# Designing a minibinder against ketosteroid isomerase

How does a helical protein grip a surface that is both greasy and polar? This site on ketosteroid isomerase from Actinomycetes mixes hydrophobic strand residues with histidines, threonines and an arginine. A binder must cover the greasy parts without leaving buried polar groups unpartnered.

Target sequence: MQDITIRDWFESWRQLIVDVDYDKARTMFAPDVVGFGTYMRLVRGIDELENEQWRSIWGRIAEFRFDLDSMVTGTSDDKLTGWGLCLWTSTGYAENGTPFERPGRSTVLLTRSDVDQPWQAIHTHLSLVPGTPPRTFGPPPAG

Starting 64-residue minibinder: MKTEEELEKEYNERILEELFFIYKFIAPHLSKEQKKKYRKLYGKAEKDPSVAEEVQKEIWKVLR

A model of the two together, with the target as the first chain:
């Protein structure tokens, strides 16, 4: 029996964010996932999460990473429900191309059908540290 | 145009919404002591939203 960890889920998610790989990232989420993004906005379902949140951010930042020392995880007694909380940071870009630190926090709620099956996220919440510019425009074209 | 005070209020309210939402989902899986601490901390931030970020950090410790 292989116990796929919630930390493993977060590491996989980080890589897909960095790769801007929406198709693979969708496989890590329940179809009816509910999320709060870095804006005050509720999204319902994987299509909305991708189109309204992921596509507005992932290609417009650089160096996304989790602060793994901050990570808090836990599971239900039957190990079929789980949660992970973690700080993260990245580089955002102002409209003129000036980089700025873009740190935040995340909460992910997960379920799986059995202990040997991958975790799937049913909820995500990401929010920025106060004072961080809310919009990011991506690195300048020549960069 | 939103003031700095208004932006901070919105941020604190978002923290409270998240703490309320995840509690409803995870509470059946928490110990009696964890639930007691979570509810006490949440109530503190609900009464005074300016401490919401501090409370969130303490709740993360409860969930370890």
């Amino acid at each position: 029996m292989q116990d796929i960890t919630i930390r493993d889920w977060f590491e996989s998610w980080r890589q897909l964010i960095v790769d801007v790989d929406y198709d693979k990232a969708r496989t890590m989420f329940a179809p009816d996932v509910v999320g709060f993004g870095t804006y005050m906005r509720l999204v319902r379902g994987i299509d909305e999460l991708e189109n309204e949140q992921w596509r507005s951010i992932w290609g417009r930042i650089a160096e996304f990473r989790f602060d793994l020392d901050s990570m808090v995880t836990g599971t239900s007694d039957d190990k079929l429900t789980g949660w992970g909380l973690c700080l993260w940071t990245s580089t955002g870009y102002a409209e003129n191309g000036t980089p700025f630190e873009r740190p935040g926090r995340s909460t992910v709620l997960l379920t799986r059908s059995d202990v040997d099956q991958p975790w799937q996220a049913i909820h995500t919440h990401l929010s920025l540290v106060p004072g961080t510019p809310p919009r990011t425009f991506g690195p300048p074209p020549a960069g | 145009m939103k003031t700095e005070e208004e932006l901070e209020k919105e941020y604190n309210e978002r923290i409270l919404e998240e703490l309320f939402f995840i509690y409803k989902f995870i509470a059946p899986h928490l110990s009696k002591e964890q639930k007691k601490k979570y509810r006490k901390l949440y109530g503190k931030a609900e009464k005074d939203p300016s401490v919401a970020e501090e409370v969130q950090k303490e709740i993360w410790k409860v969930l370890r």

All structures and outcomes here are computed, and none has been measured. Each trial modifies the current lead, initially the starting design, and is compared with it. Every replacement is in the binder.

## 1. Ile26Val

Ile26, in helix 1, rests against the target's Leu109. Would Ile26Val bind less well? No, it is predicted to bind about as well. Valine touches the target's Trp83 instead, apparently trading one greasy contact for another. The current lead stays.

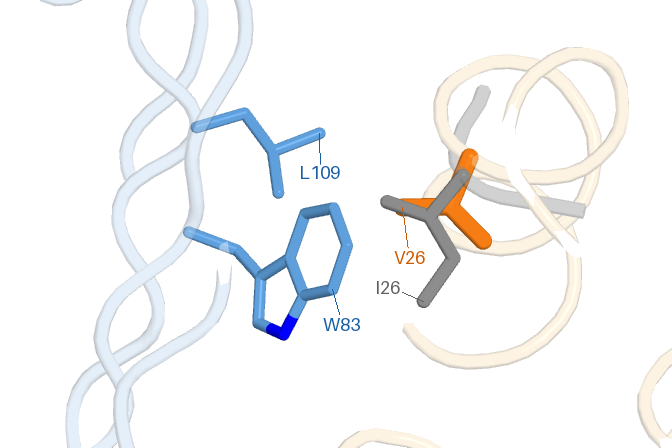
Ile26Val beside the target's Trp83 and Leu109, with the old side chain gray, the new one orange and target residues blue. These views use one predicted model apiece and draw its polar contacts as dashes; the text follows the consensus of the predictions, so the two can differ.

## 2. Arg64Tyr

Arg64, the binder's last residue, grazes the target's Val72. Is the Arg64Tyr variant a stronger binder? No, it is predicted to be weaker and is set aside. It has no reliable placement, and so faint an original contact does little to explain why.

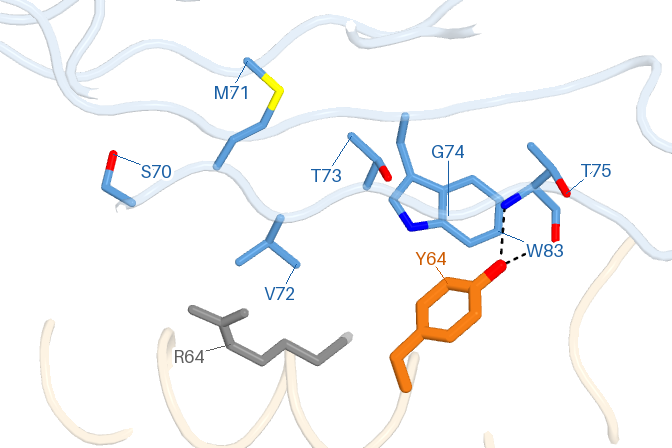
Arg64Tyr near the target's Ser70, Val72 and Trp83.

## 3. Phe21Asn

Phe21, in helix 1, lies against the target's His123. Does Phe21Asn make the association less stable? Yes, predicted stability falls, so phenylalanine stays. The binding geometry becomes uncertain, probably because a small polar side chain cannot cover what the ring did.

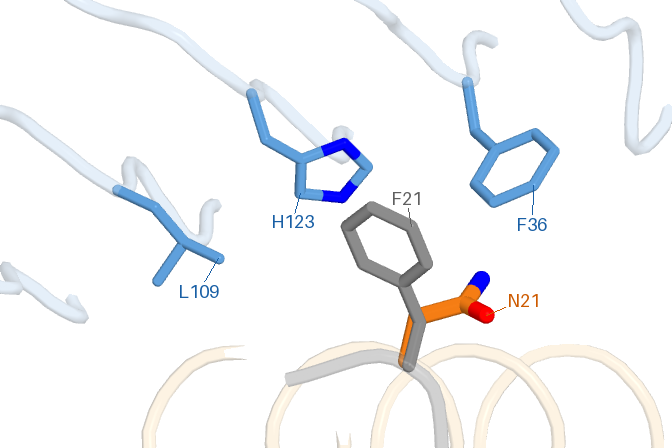
Phe21Asn with the target's Phe36, Leu109 and His123.

## 4. Ile26Val, Leu63Tyr and Arg64Phe

Ile26 touches the target's Leu109, Leu63 in helix 3 meets its Leu85, and Arg64 brushes its Val72. Would this variant bind less well? Yes, it is expected to, and it is dropped. No clear arrangement emerges. Since Ile26Val alone was tolerated, suspicion falls on the new rings, singly or together.

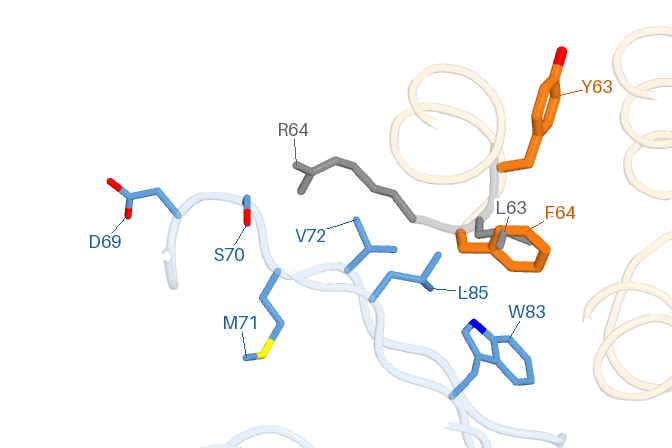
Leu63Tyr and Arg64Phe, overlaid on the earlier design's pose, near the target's Val72, Trp83 and Leu85.

## 5. His29Glu

His29, late in helix 1, contacts the target's Ser76 and Thr81. Is the His29Glu variant a stronger binder? No, modelled binding weakens, and histidine stays. The complex is poorly defined; the target's nearby Asp77 may repel the added negative charge.

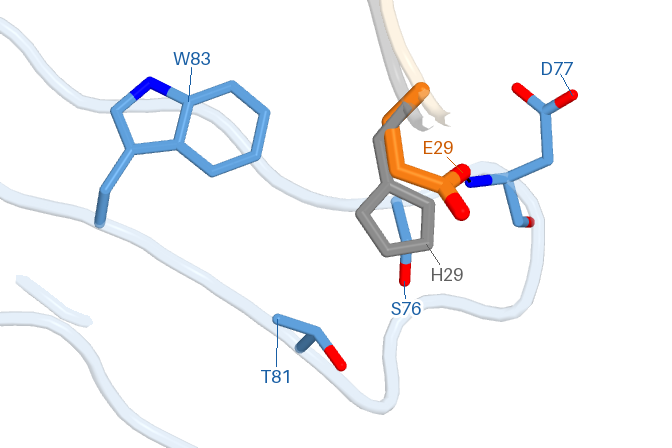
His29Glu by the target's Ser76, Asp77 and Thr81.

## 6. Tyr11Phe, Glu18Leu and Phe21Ser

In helix 1, Tyr11 hydrogen-bonds to the target's Arg105 and touches its Pro130. Glu18 hydrogen-bonds to the target's Thr107, His123 and His125, while Phe21 leans on that same His123. Do these replacements make the association less stable? Yes, predicted stability drops, and none is kept. The binder's position is unresolved. Lost hydrogen bonds and lost ring packing could both contribute.

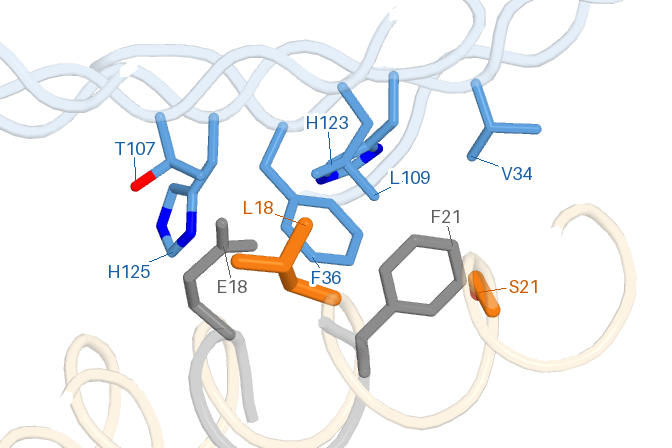
Glu18Leu and Phe21Ser among the target's Phe36, Thr107, His123 and His125.

## 7. Arg14Ser, Ile26Val and Leu63Lys

Arg14, in helix 1, hydrogen-bonds to the target's backbone at Gly37 and Thr38 and lies along its Tyr39 and Met40. Ile26 and Leu63 touch the target's Leu109 and Leu85, respectively. Would this variant bind less well? Yes, weaker binding is predicted, so the current lead stands. No trustworthy fit appears. Serine may be too short for the loop, or lysine too polar for Leu85.

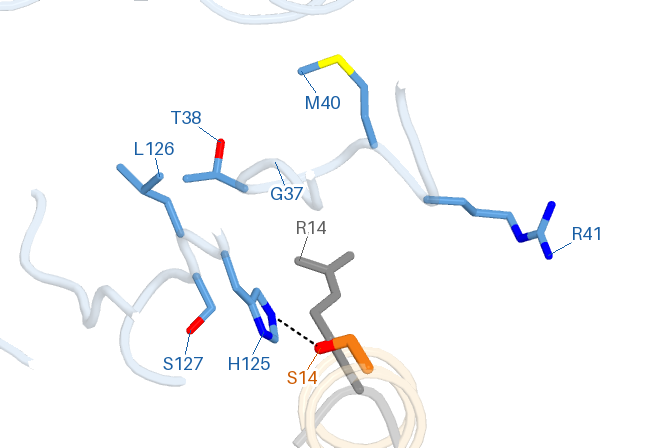
Arg14Ser beside the target's Gly37, Thr38 and Met40.

## 8. Ile26Val, Glu53Phe and Lys57Glu

Ile26 rests on the target's Leu109, while Glu53 and Lys57, in helix 3, have no lasting target contact. Is this variant a stronger binder? Yes, it is predicted to be far stronger, and it becomes the current lead.

Val26 meets the target's Trp83. Phe53 lies against the target's Arg105 and Pro130, with a backbone hydrogen bond to the arginine, and Glu57 forms a salt bridge with that arginine too. Elsewhere, the binder's Leu7 gains contact with the target's Tyr39. A ring and an opposite charge both suit arginine, so the helix 3 pair probably drives the gain, though neither is tested alone.

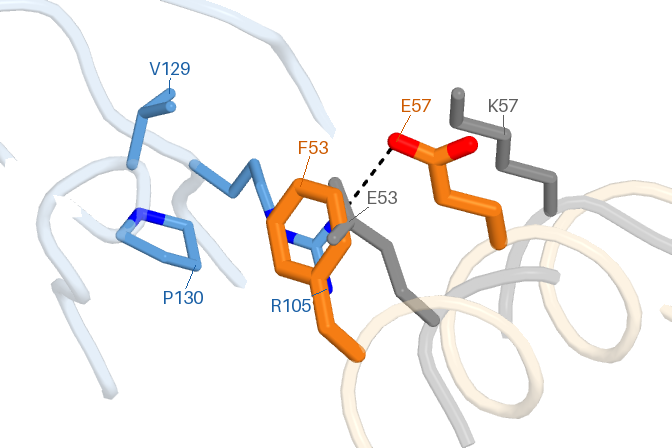
Glu53Phe and Lys57Glu with the target's Arg105, Val129 and Pro130.

## 9. Glu18Ser

Glu18 now touches the target's Phe36, His123 and His125, hydrogen-bonding to His123. Does Glu18Ser make the association less stable? Yes, much less stable in the prediction, so glutamate stays. Serine touches and hydrogen-bonds to His125 but loses the other partners, suggesting that polarity without glutamate's reach and charge is insufficient.

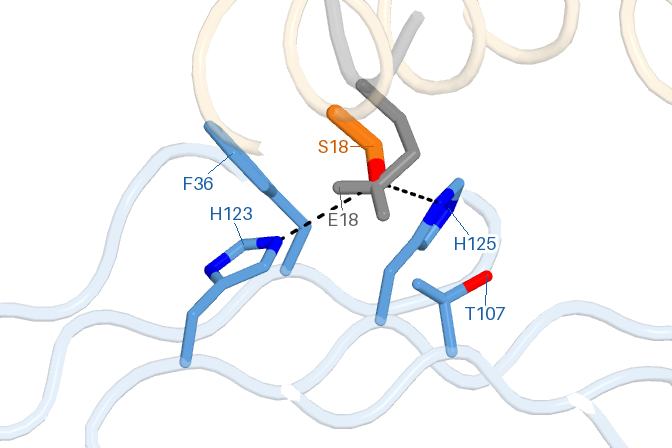
Glu18Ser facing the target's Phe36, His123 and His125.

## 10. Glu10Asn, Val26Pro and Glu57Asn

Glu10, in helix 1, skims the target's Thr38 and Tyr39. Val26 touches the target's Trp83, and Glu57 pairs with its Arg105. Would this variant bind less well? Yes, predicted binding is far weaker, and it is discarded. Its orientation is uncertain. Proline may distort the helix and asparagine cannot form the salt bridge, but their effects are not separated.

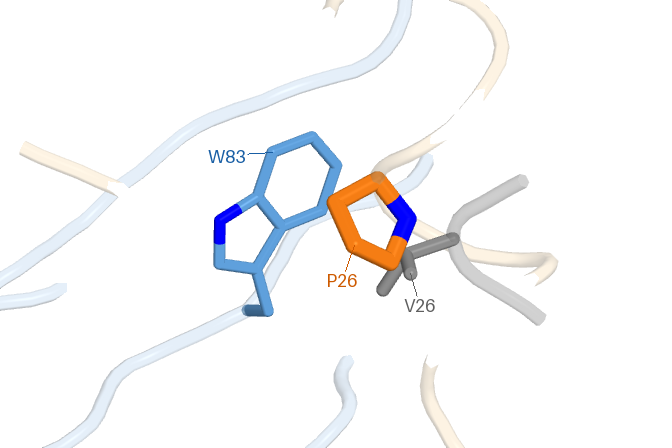
Val26Pro next to the target's Trp83.

## 11. Glu18Phe

Glu18 sits against the target's Phe36 and His125 and hydrogen-bonds to its His123. Is the Glu18Phe variant a stronger binder? No, it is computed to be much weaker and is not kept. No dependable complex emerges. The ring cannot reproduce the hydrogen bond and may crowd the histidines.

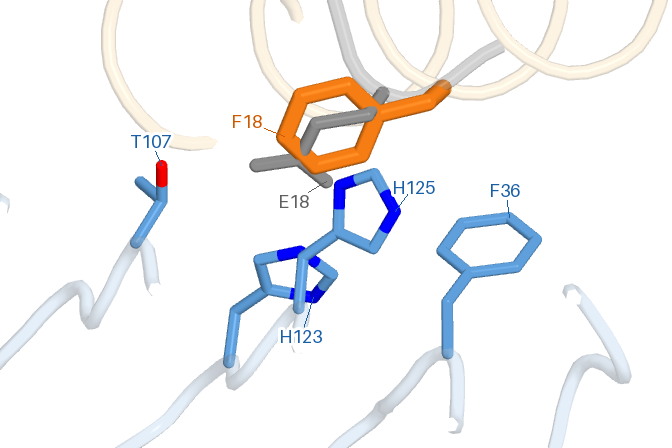
Glu18Phe with the target's Phe36, His123 and His125.

## 12. Gln56Arg

Gln56, in helix 3, touches and hydrogen-bonds to the target's Arg105. Does Gln56Arg make the association less stable? Yes, predicted stability falls sharply, so glutamine remains. The binder finds no settled position, plausibly because a hydrogen-bond acceptor gives way to a positive charge facing another.

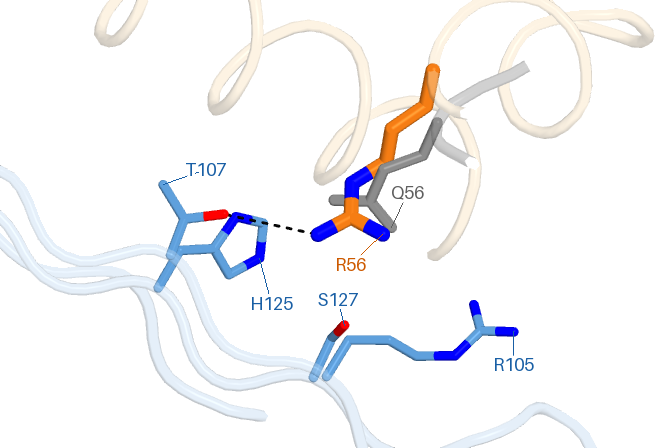
Gln56Arg near the target's Arg105, His125 and Ser127.

## 13. Ile15Val

Ile15, in helix 1, only just reaches the target's His125. Would Ile15Val bind less well? Yes, it is predicted to, and isoleucine stays. Valine makes no persistent target contact, and the binder's Glu17 and Phe21 lose the target's Phe36 and Val34, respectively. The smaller residue may subtly shift the helix.

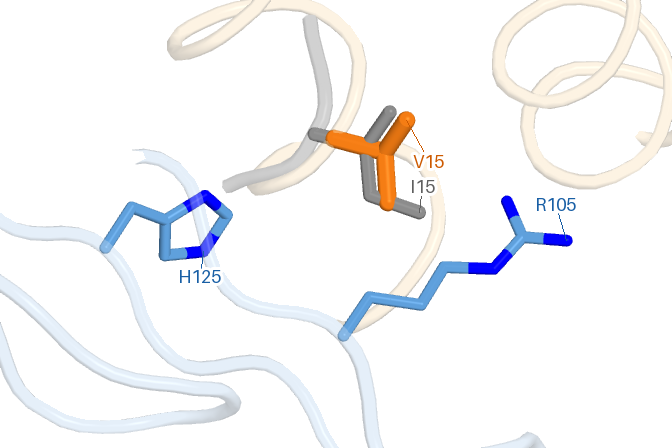
Ile15Val near the target's Arg105 and His125.

## 14. Ile22Leu

Ile22, in helix 1, lies on the target's Thr107 and Leu109. Is the Ile22Leu variant a stronger binder? Yes, far stronger by prediction, and it becomes the current lead.

Leucine meets the target's Leu85 instead. The binder's Phe21, Phe25 and Trp60 gain contacts with the target's Leu42, Trp83 and Ser106, respectively, while a few others lapse. Leucine is the same size as isoleucine but branches farther from the backbone, which may let the helices seat better.

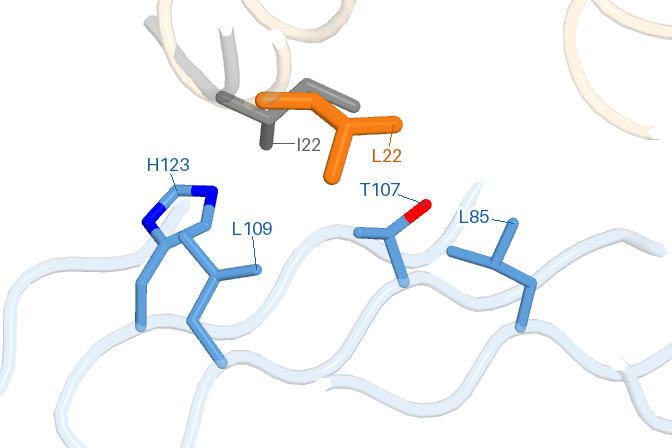
Ile22Leu among the target's Leu85, Thr107 and Leu109.

## 15. Tyr11Arg

Tyr11 now touches the target's Thr38, Tyr39 and Pro130 and hydrogen-bonds to its Leu128 backbone. Does Tyr11Arg make the association less stable? No, predicted stability rises, making this the current lead.

Arginine keeps the packing without the hydrogen bond. The binder's Leu7 gains the target's Pro134, and contacts around the target's Phe36 reshuffle. These changes do not clearly explain the improvement.

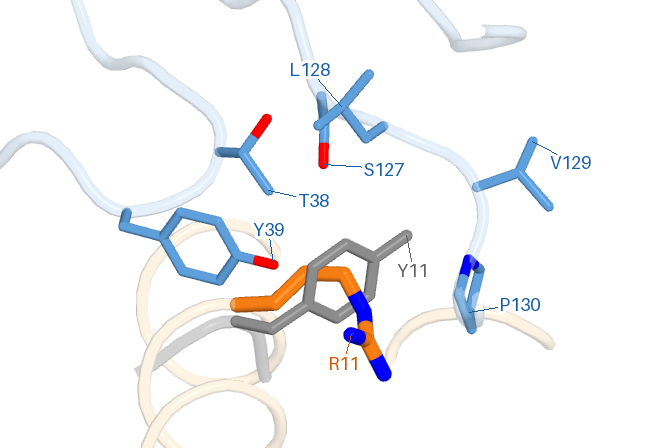
Tyr11Arg beside the target's Thr38, Tyr39, Leu128 and Pro130.

## 16. Glu18Arg

Glu18 contacts the target's Thr107, His123 and His125, still hydrogen-bonding to His123. Would Glu18Arg bind less well? Yes, far less well in the model, so glutamate is retained. The variant cannot be placed with confidence. As with the other replacements here, the likely cost is losing a carboxylate that reaches the histidines.

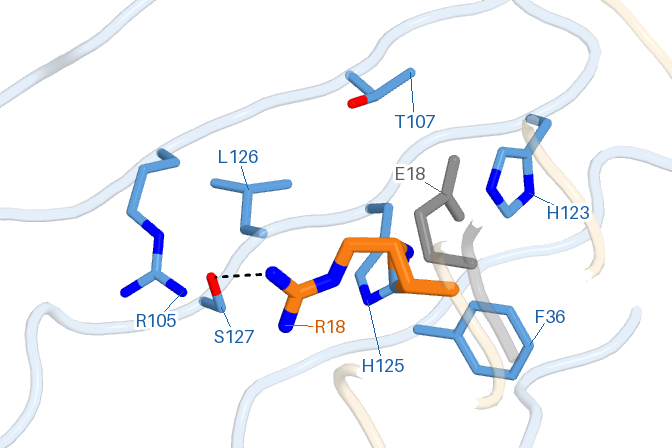
Glu18Arg facing the target's Arg105, Thr107, His123 and His125.

## What this target wants

The best design, from trial 15, carries Tyr11Arg, Ile22Leu, Ile26Val, Glu53Phe and Lys57Glu. It has a confidently modelled interface and is predicted to bind far better than the starting design.

Final sequence: MKTEEELEKERNERILEELFFLYKFVAPHLSKEQKKKYRKLYGKAEKDPSVAFEVQEEIWKVLR

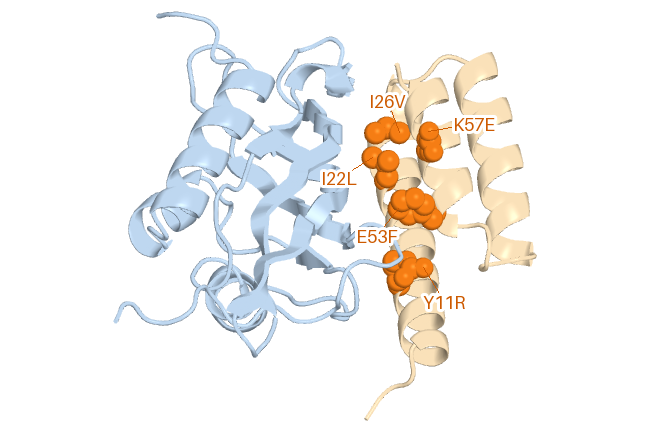
The final complex, with the target pale blue, the binder pale orange and side chains that differ from the start as orange spheres.

The predictions favor glutamate at binder position 18, facing the target's His123 and His125. Around the target's Arg105, they favor a ring at 53, a neutral hydrogen-bond acceptor at 56 and an acid at 57, with 53 and 57 supported only jointly.

The binder's Phe21, Phe25, Val26, Trp60 and Leu63 cover the greasy strand surface, though Phe25 and Trp60 are never varied. Leucine is preferred at 22, even though it makes no lasting target contact in the final model. Arg11 and Arg14 lie along the target's Thr38 and Tyr39.

The predictions argue against replacing Glu18, putting a positive charge at 56 or an acid at 29, shrinking Ile15 or Phe21, and placing tyrosine at 64.